# Designing a minibinder against a Granulicella TIGR03435 family protein

This site on a TIGR03435 family protein from Granulicella mixes greasy and aromatic side chains with charged ones, spread over helices, loops and a strand. A binder has to cover the nonpolar surface without burying polar groups that are left with no partner.

Target sequence: MLADRFGLKFHKETKEGPIYALTIDPAGLKMKANTTPQDFNIPVNGPPEHVVGTRVPMNYLCWWLGQVLQNDERPVVNMAGLDGNYDFTVAFTPVLPPGVSADNLSENFRDLPSIFTALREQMGLKLQPQKGPVEYYVIDHVERPSAN

Starting binder, 87 residues: QRIRPFPFKPDGGSDGEVKEELAELFDEDDEELVEIVYEAIRLISKELGSEVYFSASRSLSEDDDSIVVMSFASEKSSNVRVVIRLN

The two are predicted to dock like this:
């Protein structure tokens, strides 16, 4: 069914804003390209101390890093010049939600690097804070259903 | 608060999961808002492609309005954001 219950209309805009640019670290990429065809799957799995990426599309990696960083105001944008899918493993200390103390971290995480360091040292990638293009959906119209 | 990311297929298949997580985000007090946000997610996902990944989070604005930020990605699409002010 393609019908829209609420009369939703939207369009896409691109505005310059704060981003994390994902680039290849100067020391070089440490992920291995994986070109094996496979059915759709959740490509990144596991806890922060042992994350396994299998045939990970770069746009998925950027989206996943956005979730790891928990910074809704600064999306991760693929600027690595990499197409295709990659294998990796990574271990890092999770970013804590606001109001959660580092004292509550499991001992499994206390000696792990930050995600920024882990990206460089374990994956050969770098996050660069800068300005860049951000795509937005703007809601043009919505109709609320009548209260019966 | 945050909704845990999961794959979303534009043709349904995960409707109940998404709505349950949205209801938790909104404390289940505004069923109409959950349905509106869900429909927005569904339509944007169809525009972006066949299989998409999204997340949503809720925070308070300077005026205590709830703000929902959604981000979308697919194999073909860049990281795309939607910001909805809930009032």
């Amino acid at each position: 069914m393609l019908a829209d219950r609420f009369g939703l209309k939207f369009h896409k805009e691109t505005k310059e804003g704060p981003i994390y640019a994902l680039t290849i670290d100067p020391a070089g990429l440490k992920m291995k390209a994986n070109t094996t065809p496979q059915d759709f799957n959740i490509p990144v799995n596991g806890p922060p101390e042992h994350v396994v990426g299998t045939r990970v599309p770069m746009n998925y990696l950027c989206w996943w890093l956005g979730q790891v960083l928990q910074n809704d105001e600064r999306p991760v944008v693929n600027m690595a010049g990499l197409d295709g899918n990659y294998d990796f493993t990574v271990a890092f200390t999770p970013v804590l939600p606001p109001g959660v103390s580092a004292d509550n971290l499991s001992e499994n995480f206390r000696d792990l690097p930050s995600i920024f360091t882990a990206l460089r040292e374990q994956m050969g990638l770098k996050l660069q804070p800068q300005k860049g293009p951000v795509e937005y959906y703007v809601i043009d119209h919505v109709e609320r259903p009548s209260a019966n | 608060q945050r909704i845990r990311p999961f794959p979303f297929k534009p043709d349904g298949g995960s409707d109940g999961e998404v709505k349950e997580e949205l209801a938790e985000l909104f404390d289940e007090d505004d069923e109409e808002l959950v349905e509106i946000v869900y429909e927005a997610i569904r339509l944007i996902s169809k525009e972006l492609g066949s299989e998409v990944y999204f997340s949503a989070s809720r925070s308070l604005s300077e005026d205590d309005d709830s703000i929902v930020v959604m981000s979308f990605a697919s194999e073909k699409s860049s990281n795309v954001r939607v910001v909805i002010r809930l009032n």

All structures and binding effects here came from computation, not from measurement. The starting binder had no reliably predicted pose on the target. Each variant was made from the best design so far and compared with it, and every swap was in the binder.

## The binder's second helix and sheet

The predicted effect of glutamate 47 to leucine, in the second helix, with tyrosine 53 to glutamate, in the second strand, was neutral. One swap removed a charge and the other added one, but the binder still found no settled pose. Neither was kept.

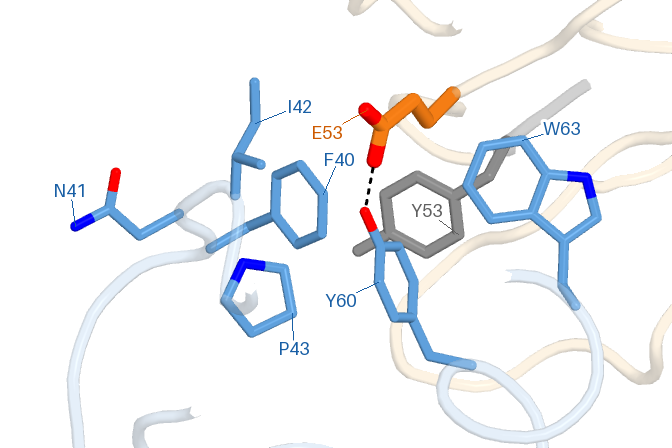
Tyrosine 53 to glutamate, with the old side chain in gray, the new one in orange and target residues, including Phe40, Tyr60 and Trp63, in blue. These views use one predicted model apiece and draw its polar contacts as dashes; the text counts only contacts that most of the models share.

Following arginine 81 to asparagine and valine 82 to isoleucine, both in the fourth strand, predicted binding was essentially unaltered. Dropping a positive charge and enlarging its nonpolar neighbor left the pose uncertain, and the starting design stayed.

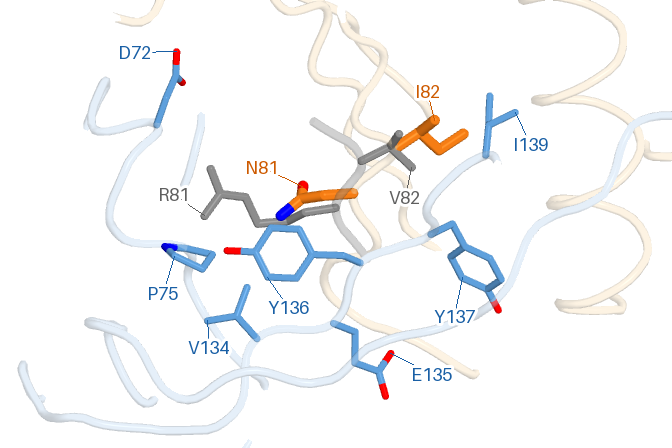
Arginine 81 to asparagine and valine 82 to isoleucine, with target Asp72, Glu135, Tyr137 and Ile139.

Under phenylalanine 54 to leucine in the second strand and alanine 73 to leucine in the third, the computed affinity hardly moved. Neither leucine had contacts that could be trusted, and both were set aside.

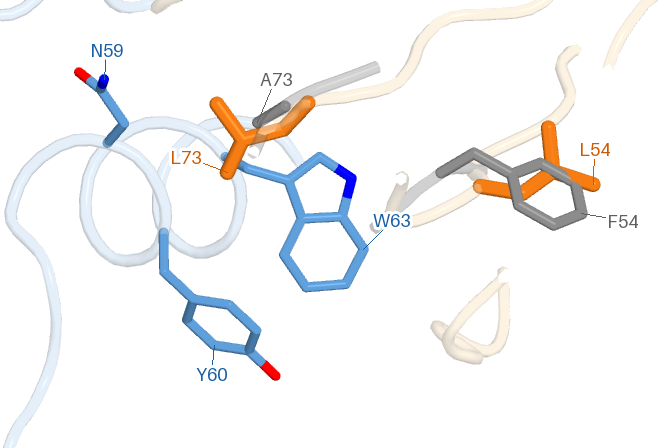
Phenylalanine 54 to leucine and alanine 73 to leucine, with target Asn59, Tyr60 and Trp63.

The variant with glutamate 35 to glutamine, in the second helix, had a predicted affinity similar to that of the best design so far. The uncharged Gln35 lay against target Phe6, but this brought no clear benefit and the swap was dropped.

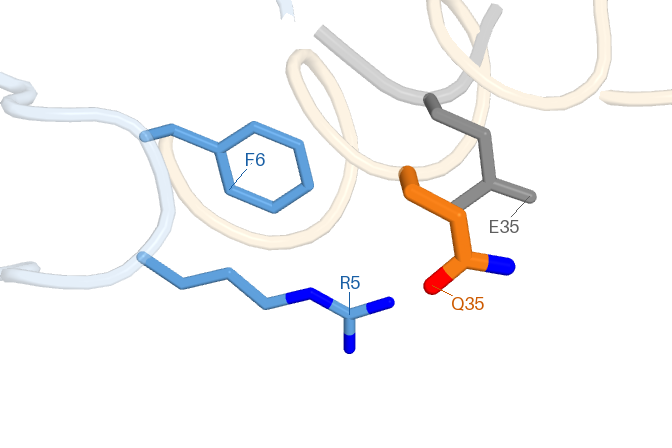
Glutamate 35 to glutamine, with target Arg5 and Phe6.

The modelled effect of isoleucine 44 to leucine, in the second helix, with arginine 81 to histidine, in the fourth strand, was neutral. Moving a side-chain branch and replacing a long cation with a ring left the binder's placement unresolved. Neither swap was retained.

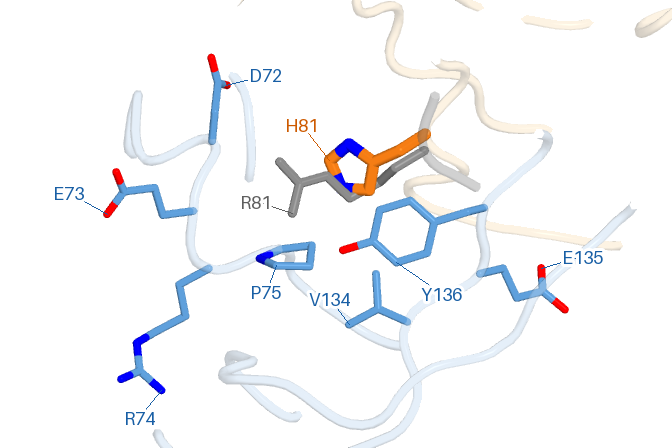
Arginine 81 to histidine, with target Asp72, Pro75, Glu135 and Tyr136.

Following serine 71 to proline in the third strand and serine 78 to leucine in a loop, predicted binding was reduced. Proline lacks the backbone NH used in strand pairing and may have disturbed the binder's sheet. With no dependable pose, the cause remained open, and both serines stayed.

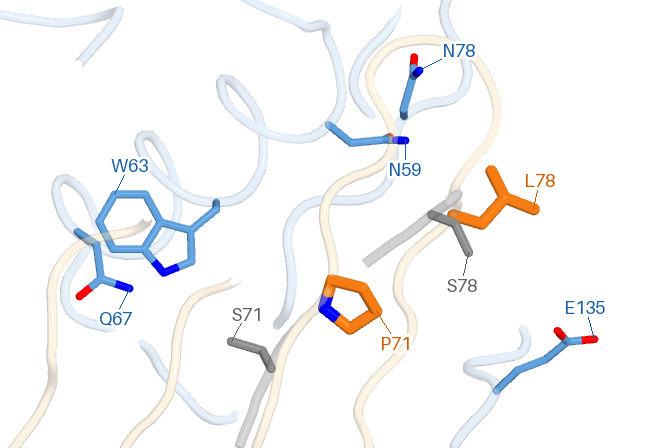
Serine 71 to proline and serine 78 to leucine, with target Asn59, Trp63, Gln67 and Glu135.

Under phenylalanine 6 to tryptophan in the first strand and tyrosine 53 to leucine in the second, the expected affinity stayed about level. A larger ring at one position and an aliphatic chain at the other did not settle the pose, so the starting design stood.

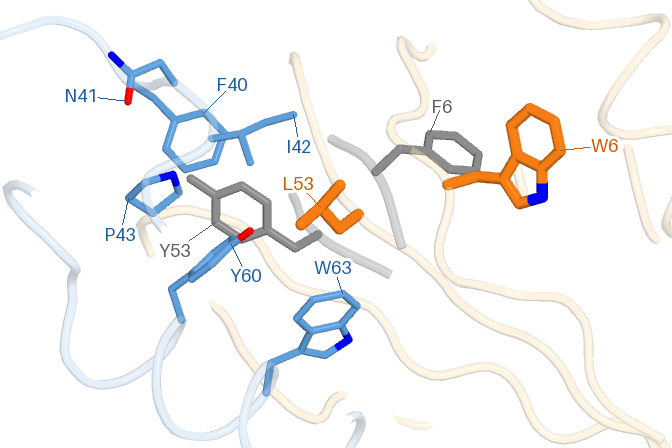
Phenylalanine 6 to tryptophan and tyrosine 53 to leucine, with target Phe40, Ile42, Tyr60 and Trp63.

## Around target Trp63 and Tyr137

The variant with isoleucine 3 to arginine, in the N-terminal loop, and tyrosine 53 to phenylalanine had higher predicted affinity and became the best design so far. A defined pose emerged, with Phe53 nestled among target Phe40, Asn41, Ile42, Pro43, Tyr60 and Trp63. This largely nonpolar patch plausibly suited a ring without a hydroxyl. Arg3 only grazed target Gln67, although this variant alone could not separate the swaps.

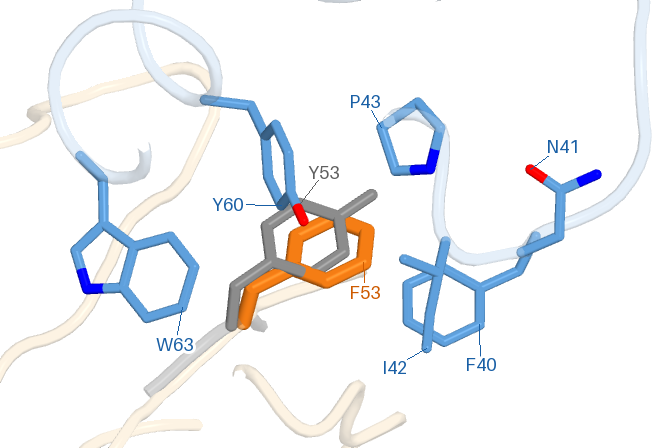
Tyrosine 53 to phenylalanine, with target Phe40, Ile42, Pro43, Tyr60 and Trp63.

The computed effect of valine 80 to proline, in the loop before the fourth strand, was neutral. Proline rested on target Tyr137 as valine had, and binder Asn79 picked up contact with target Trp63. The more rigid residue was tolerated but was not adopted here.

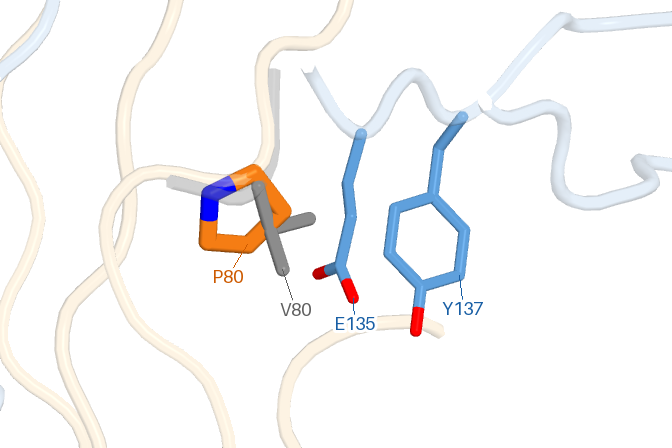
Valine 80 to proline, with target Glu135 and Tyr137.

Following arginine 2 to lysine, in the N-terminal loop, and phenylalanine 53 to proline, predicted binding was about the same. Lys2 lost arginine's hydrogen bond to target Gln67, packing on Gln70 and salt bridge with Asp72, while Pro53 reached only target Tyr60 and Trp63. Gains elsewhere may have compensated, including binder Glu47 against target Phe10 and backbone pairing of binder Val83 with target Tyr137. The swaps were not kept.

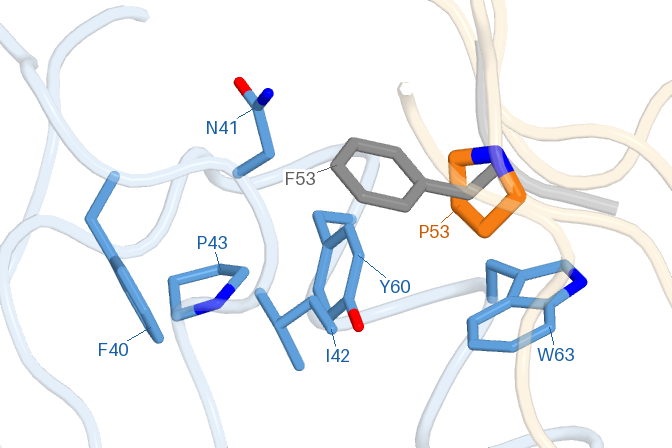
Phenylalanine 53 to proline, with target Phe40, Ile42, Tyr60 and Trp63.

Under methionine 70 to aspartate, in the third strand, the predicted affinity rose sharply, and this became the best design so far. Met70 had made no lasting contact, whereas Asp70 hydrogen-bonded through its backbone to target Trp63. Binder Pro5, Glu47 and Phe72 gained packing on target Gln67, Phe10 and Pro57, respectively, while some contacts with target Phe40, Pro43 and Tyr137 were lost. Since the new bond did not use the carboxylate, the shorter side chain may have helped by letting the binder seat differently.

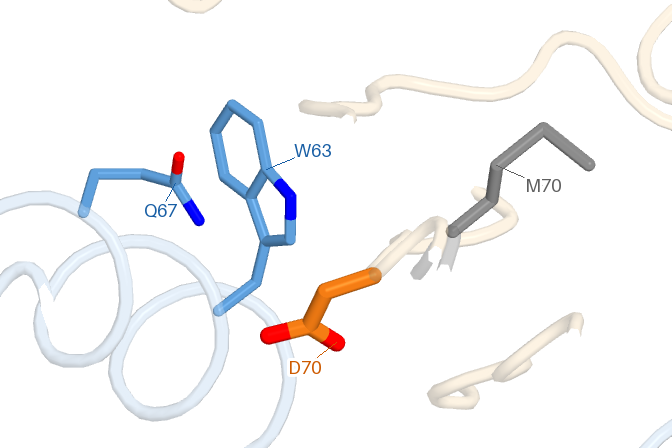
Methionine 70 to aspartate, with target Trp63 and Gln67 and the old binder laid onto the new pose.

The variant with arginine 3 to lysine and valine 83 to proline, in the fourth strand, had far lower predicted affinity, lost its defined pose and was discarded. Arg3 had merely brushed target Gln70, but Val83 had packed on target Tyr136 and paired its backbone with Tyr137 and Ile139. Proline cannot donate a backbone hydrogen bond, making broken strand pairing the likelier cause, though the swaps were not tested apart.

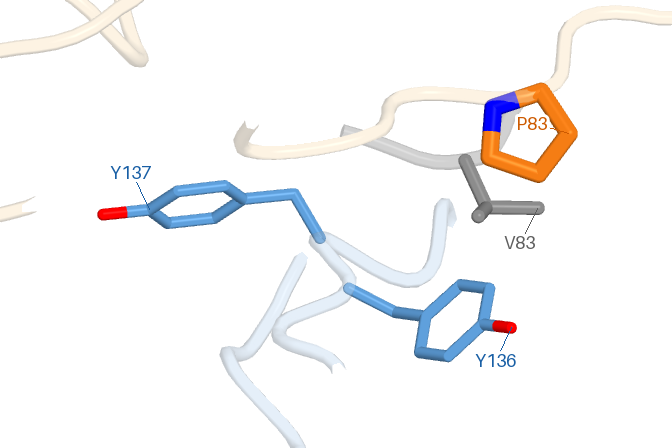
Valine 83 to proline, with target Tyr136 and Tyr137.

The predicted effect of arginine 3 to isoleucine with glutamate 32 to leucine, in the second helix, was neutral. Position 3 stayed marginal, now skimming target Gln67. Leu32 exchanged glutamate's salt bridge and packing with target Arg144 for packing on target Phe6, apparently an even trade. Neither swap was carried forward.

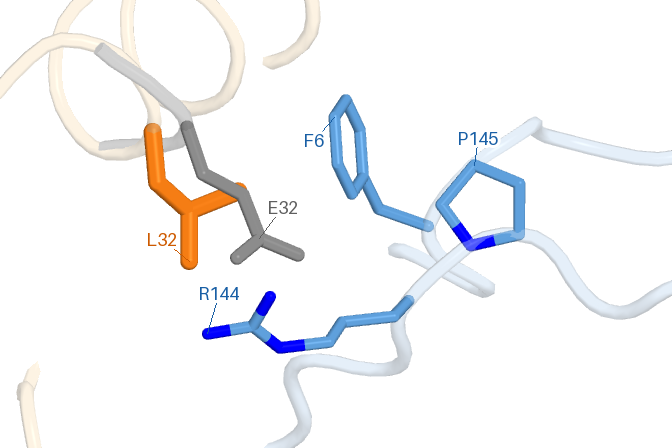
Glutamate 32 to leucine, with target Phe6, Arg144 and Pro145.

Following proline 7 to tyrosine, in the first strand, and aspartate 70 to methionine, predicted binding was greatly reduced, and the variant was dropped. Pro7 had lightly touched target Ile42, and Tyr7 packed on target Phe40. Met70 lost the backbone bond to target Trp63, which also lost binder Phe53 and instead met binder Ser71 and Ala73. The contacts of binder Pro5 with target Gln67 and binder Glu47 with target Phe10 vanished too. This resembled an undoing of the aspartate's gain, though Tyr7 may have contributed.

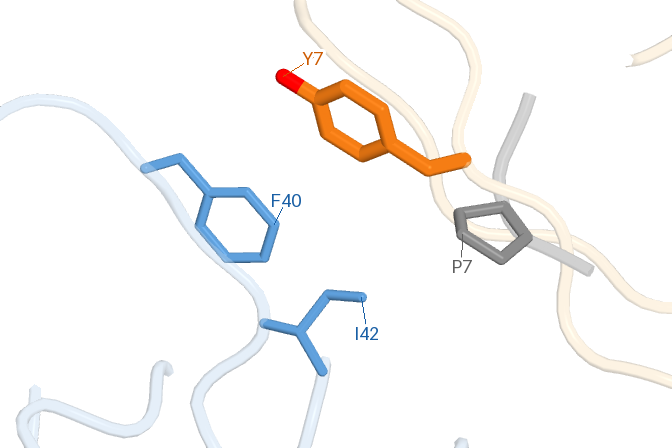
Proline 7 to tyrosine, with target Phe40 and Ile42.

Under phenylalanine 53 to tyrosine alone, the modelled affinity fell steeply, so phenylalanine stayed. Phe53 had sat against target Phe40, Ile42, Tyr60 and Trp63, whereas with Tyr53 no reliable pose remained. The only difference was a hydroxyl, which probably lacked room or a hydrogen-bond partner there. This also supported Phe53 as the main source of the earlier gain made alongside Arg3.

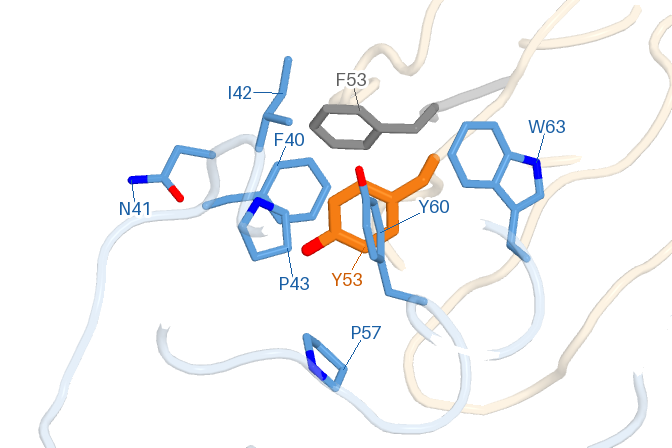
Phenylalanine 53 to tyrosine, with target Phe40, Ile42, Tyr60 and Trp63.

## The target's terminal segments

The variant with isoleucine 36 to asparagine and alanine 40 to arginine, both in the second helix, had much lower predicted affinity and was not kept. Ile36 had packed on target Phe6, Val142 and Arg144, and Ala40 had just reached target Leu8 and Ile139. The pose was lost, plausibly because a polar amide and a bulky cation were ill suited to this mostly greasy surface. Either swap could have been responsible.

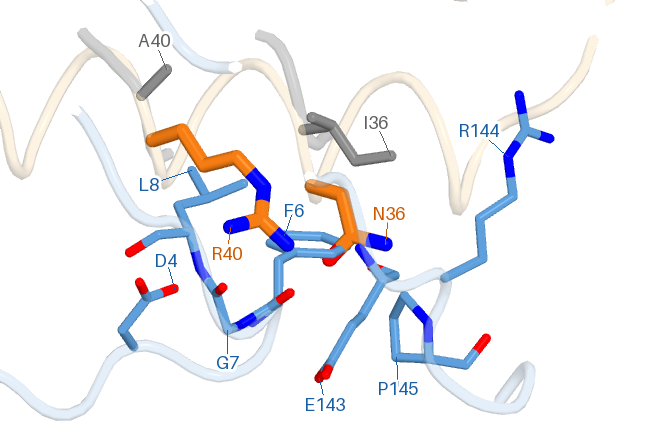
Isoleucine 36 to asparagine and alanine 40 to arginine, laid onto the earlier design's pose, with target Phe6, Leu8 and Arg144.

The predicted effect of valine 80 to proline with valine 83 to isoleucine was strongly favorable, making this the best design so far. Pro80 touched target Glu135 as well as Tyr137, and Ile83 kept valine's packing on target Tyr136 and backbone pairing with Tyr137 and Ile139. Binder Arg2 gained contact with target Pro97, and binder Arg3 gained packing and a backbone hydrogen bond with target Gln70. Pro80 alone had been neutral in an earlier design, which pointed to the larger isoleucine or to the combination. The modest local changes did not fully explain the size of the gain.

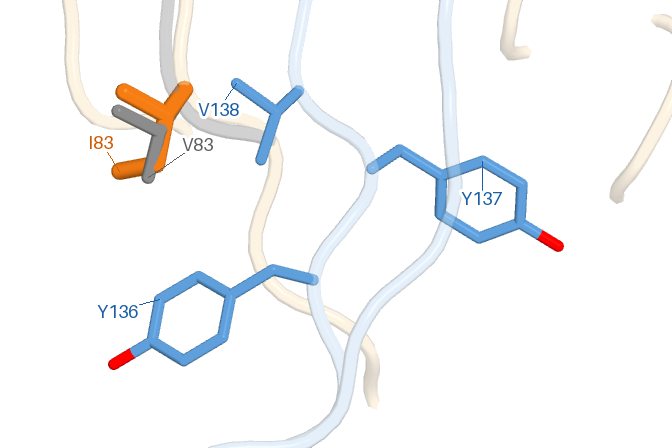
Valine 83 to isoleucine, with target Tyr136, Tyr137 and Val138.

Following glutamate 32 to leucine and isoleucine 36 to leucine, both in the second helix, predicted binding was reduced, and neither swap was kept. Position 32 left target Pro145 and only skimmed Arg5 and Phe6, while position 36 kept target Phe6 but traded Val142 for Leu8. Despite new packing on target Val134 and Ile139, binder Asp30 lost its salt bridge with target Arg144, and binder Arg85 its backbone pairing with Ile139. The hold on the target's C-terminal segment seemed to have loosened. Leu32 had appeared in a neutral variant, so Leu36 was the stronger suspect, though it was not isolated.

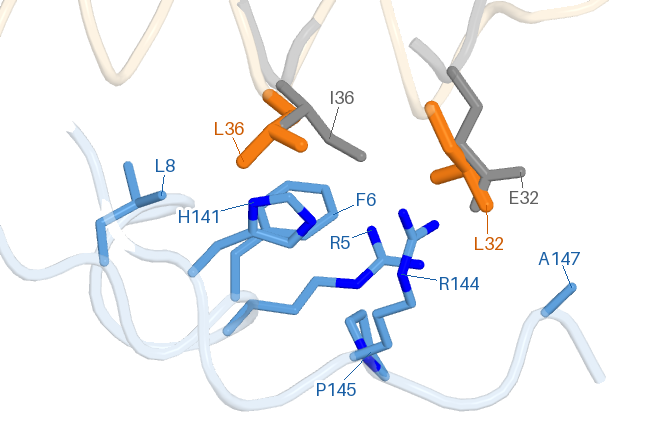
Glutamate 32 to leucine and isoleucine 36 to leucine, with target Phe6, Leu8, Arg144 and Pro145.

## The whole interface

The best design overall carried isoleucine 3 to arginine, tyrosine 53 to phenylalanine, methionine 70 to aspartate, valine 80 to proline and valine 83 to isoleucine. It had a confidently modelled interface and was predicted to bind far better than the starting design.

Final binder: QRRRPFPFKPDGGSDGEVKEELAELFDEDDEELVEIVYEAIRLISKELGSEVFFSASRSLSEDDDSIVVDSFASEKSSNPRVIIRLN

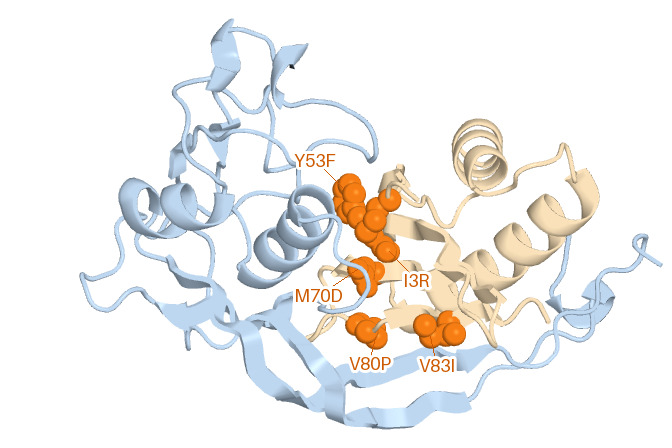
The final complex, with the target in pale blue, the binder in pale orange and the side chains that differ from the start as orange spheres.

Against the aromatic patch of target Phe40, Tyr60 and Trp63, the predictions favored phenylalanine at binder position 53, with binder Phe72 packed on the same patch. Proline at 53 was tolerated in one paired variant, but tyrosine was strongly disfavored. Nearby, at position 70, they favored short, polar aspartate over methionine.

Along target Glu135 to Ile139, they favored an unbroken strand pairing through binder Arg81, Ile83 and Arg85, with a branched nonpolar side chain at 83 and proline in the preceding loop at 80. On the second helix, they favored keeping isoleucine at 36 and a small alanine at 40, facing target Phe6, Leu8 and Val142. Salt bridges lined the rim, joining binder Arg3, Asp30 and Arg85 to target Asp72, Arg144 and Asp140, though their individual worth was not established.

The changes to avoid, as far as the predictions showed, were a hydroxyl on the ring at 53, a return to methionine at 70 and, judging from paired swaps, proline at strand positions 71 or 83 and polar or reshaped side chains on the helix face at 36 and 40.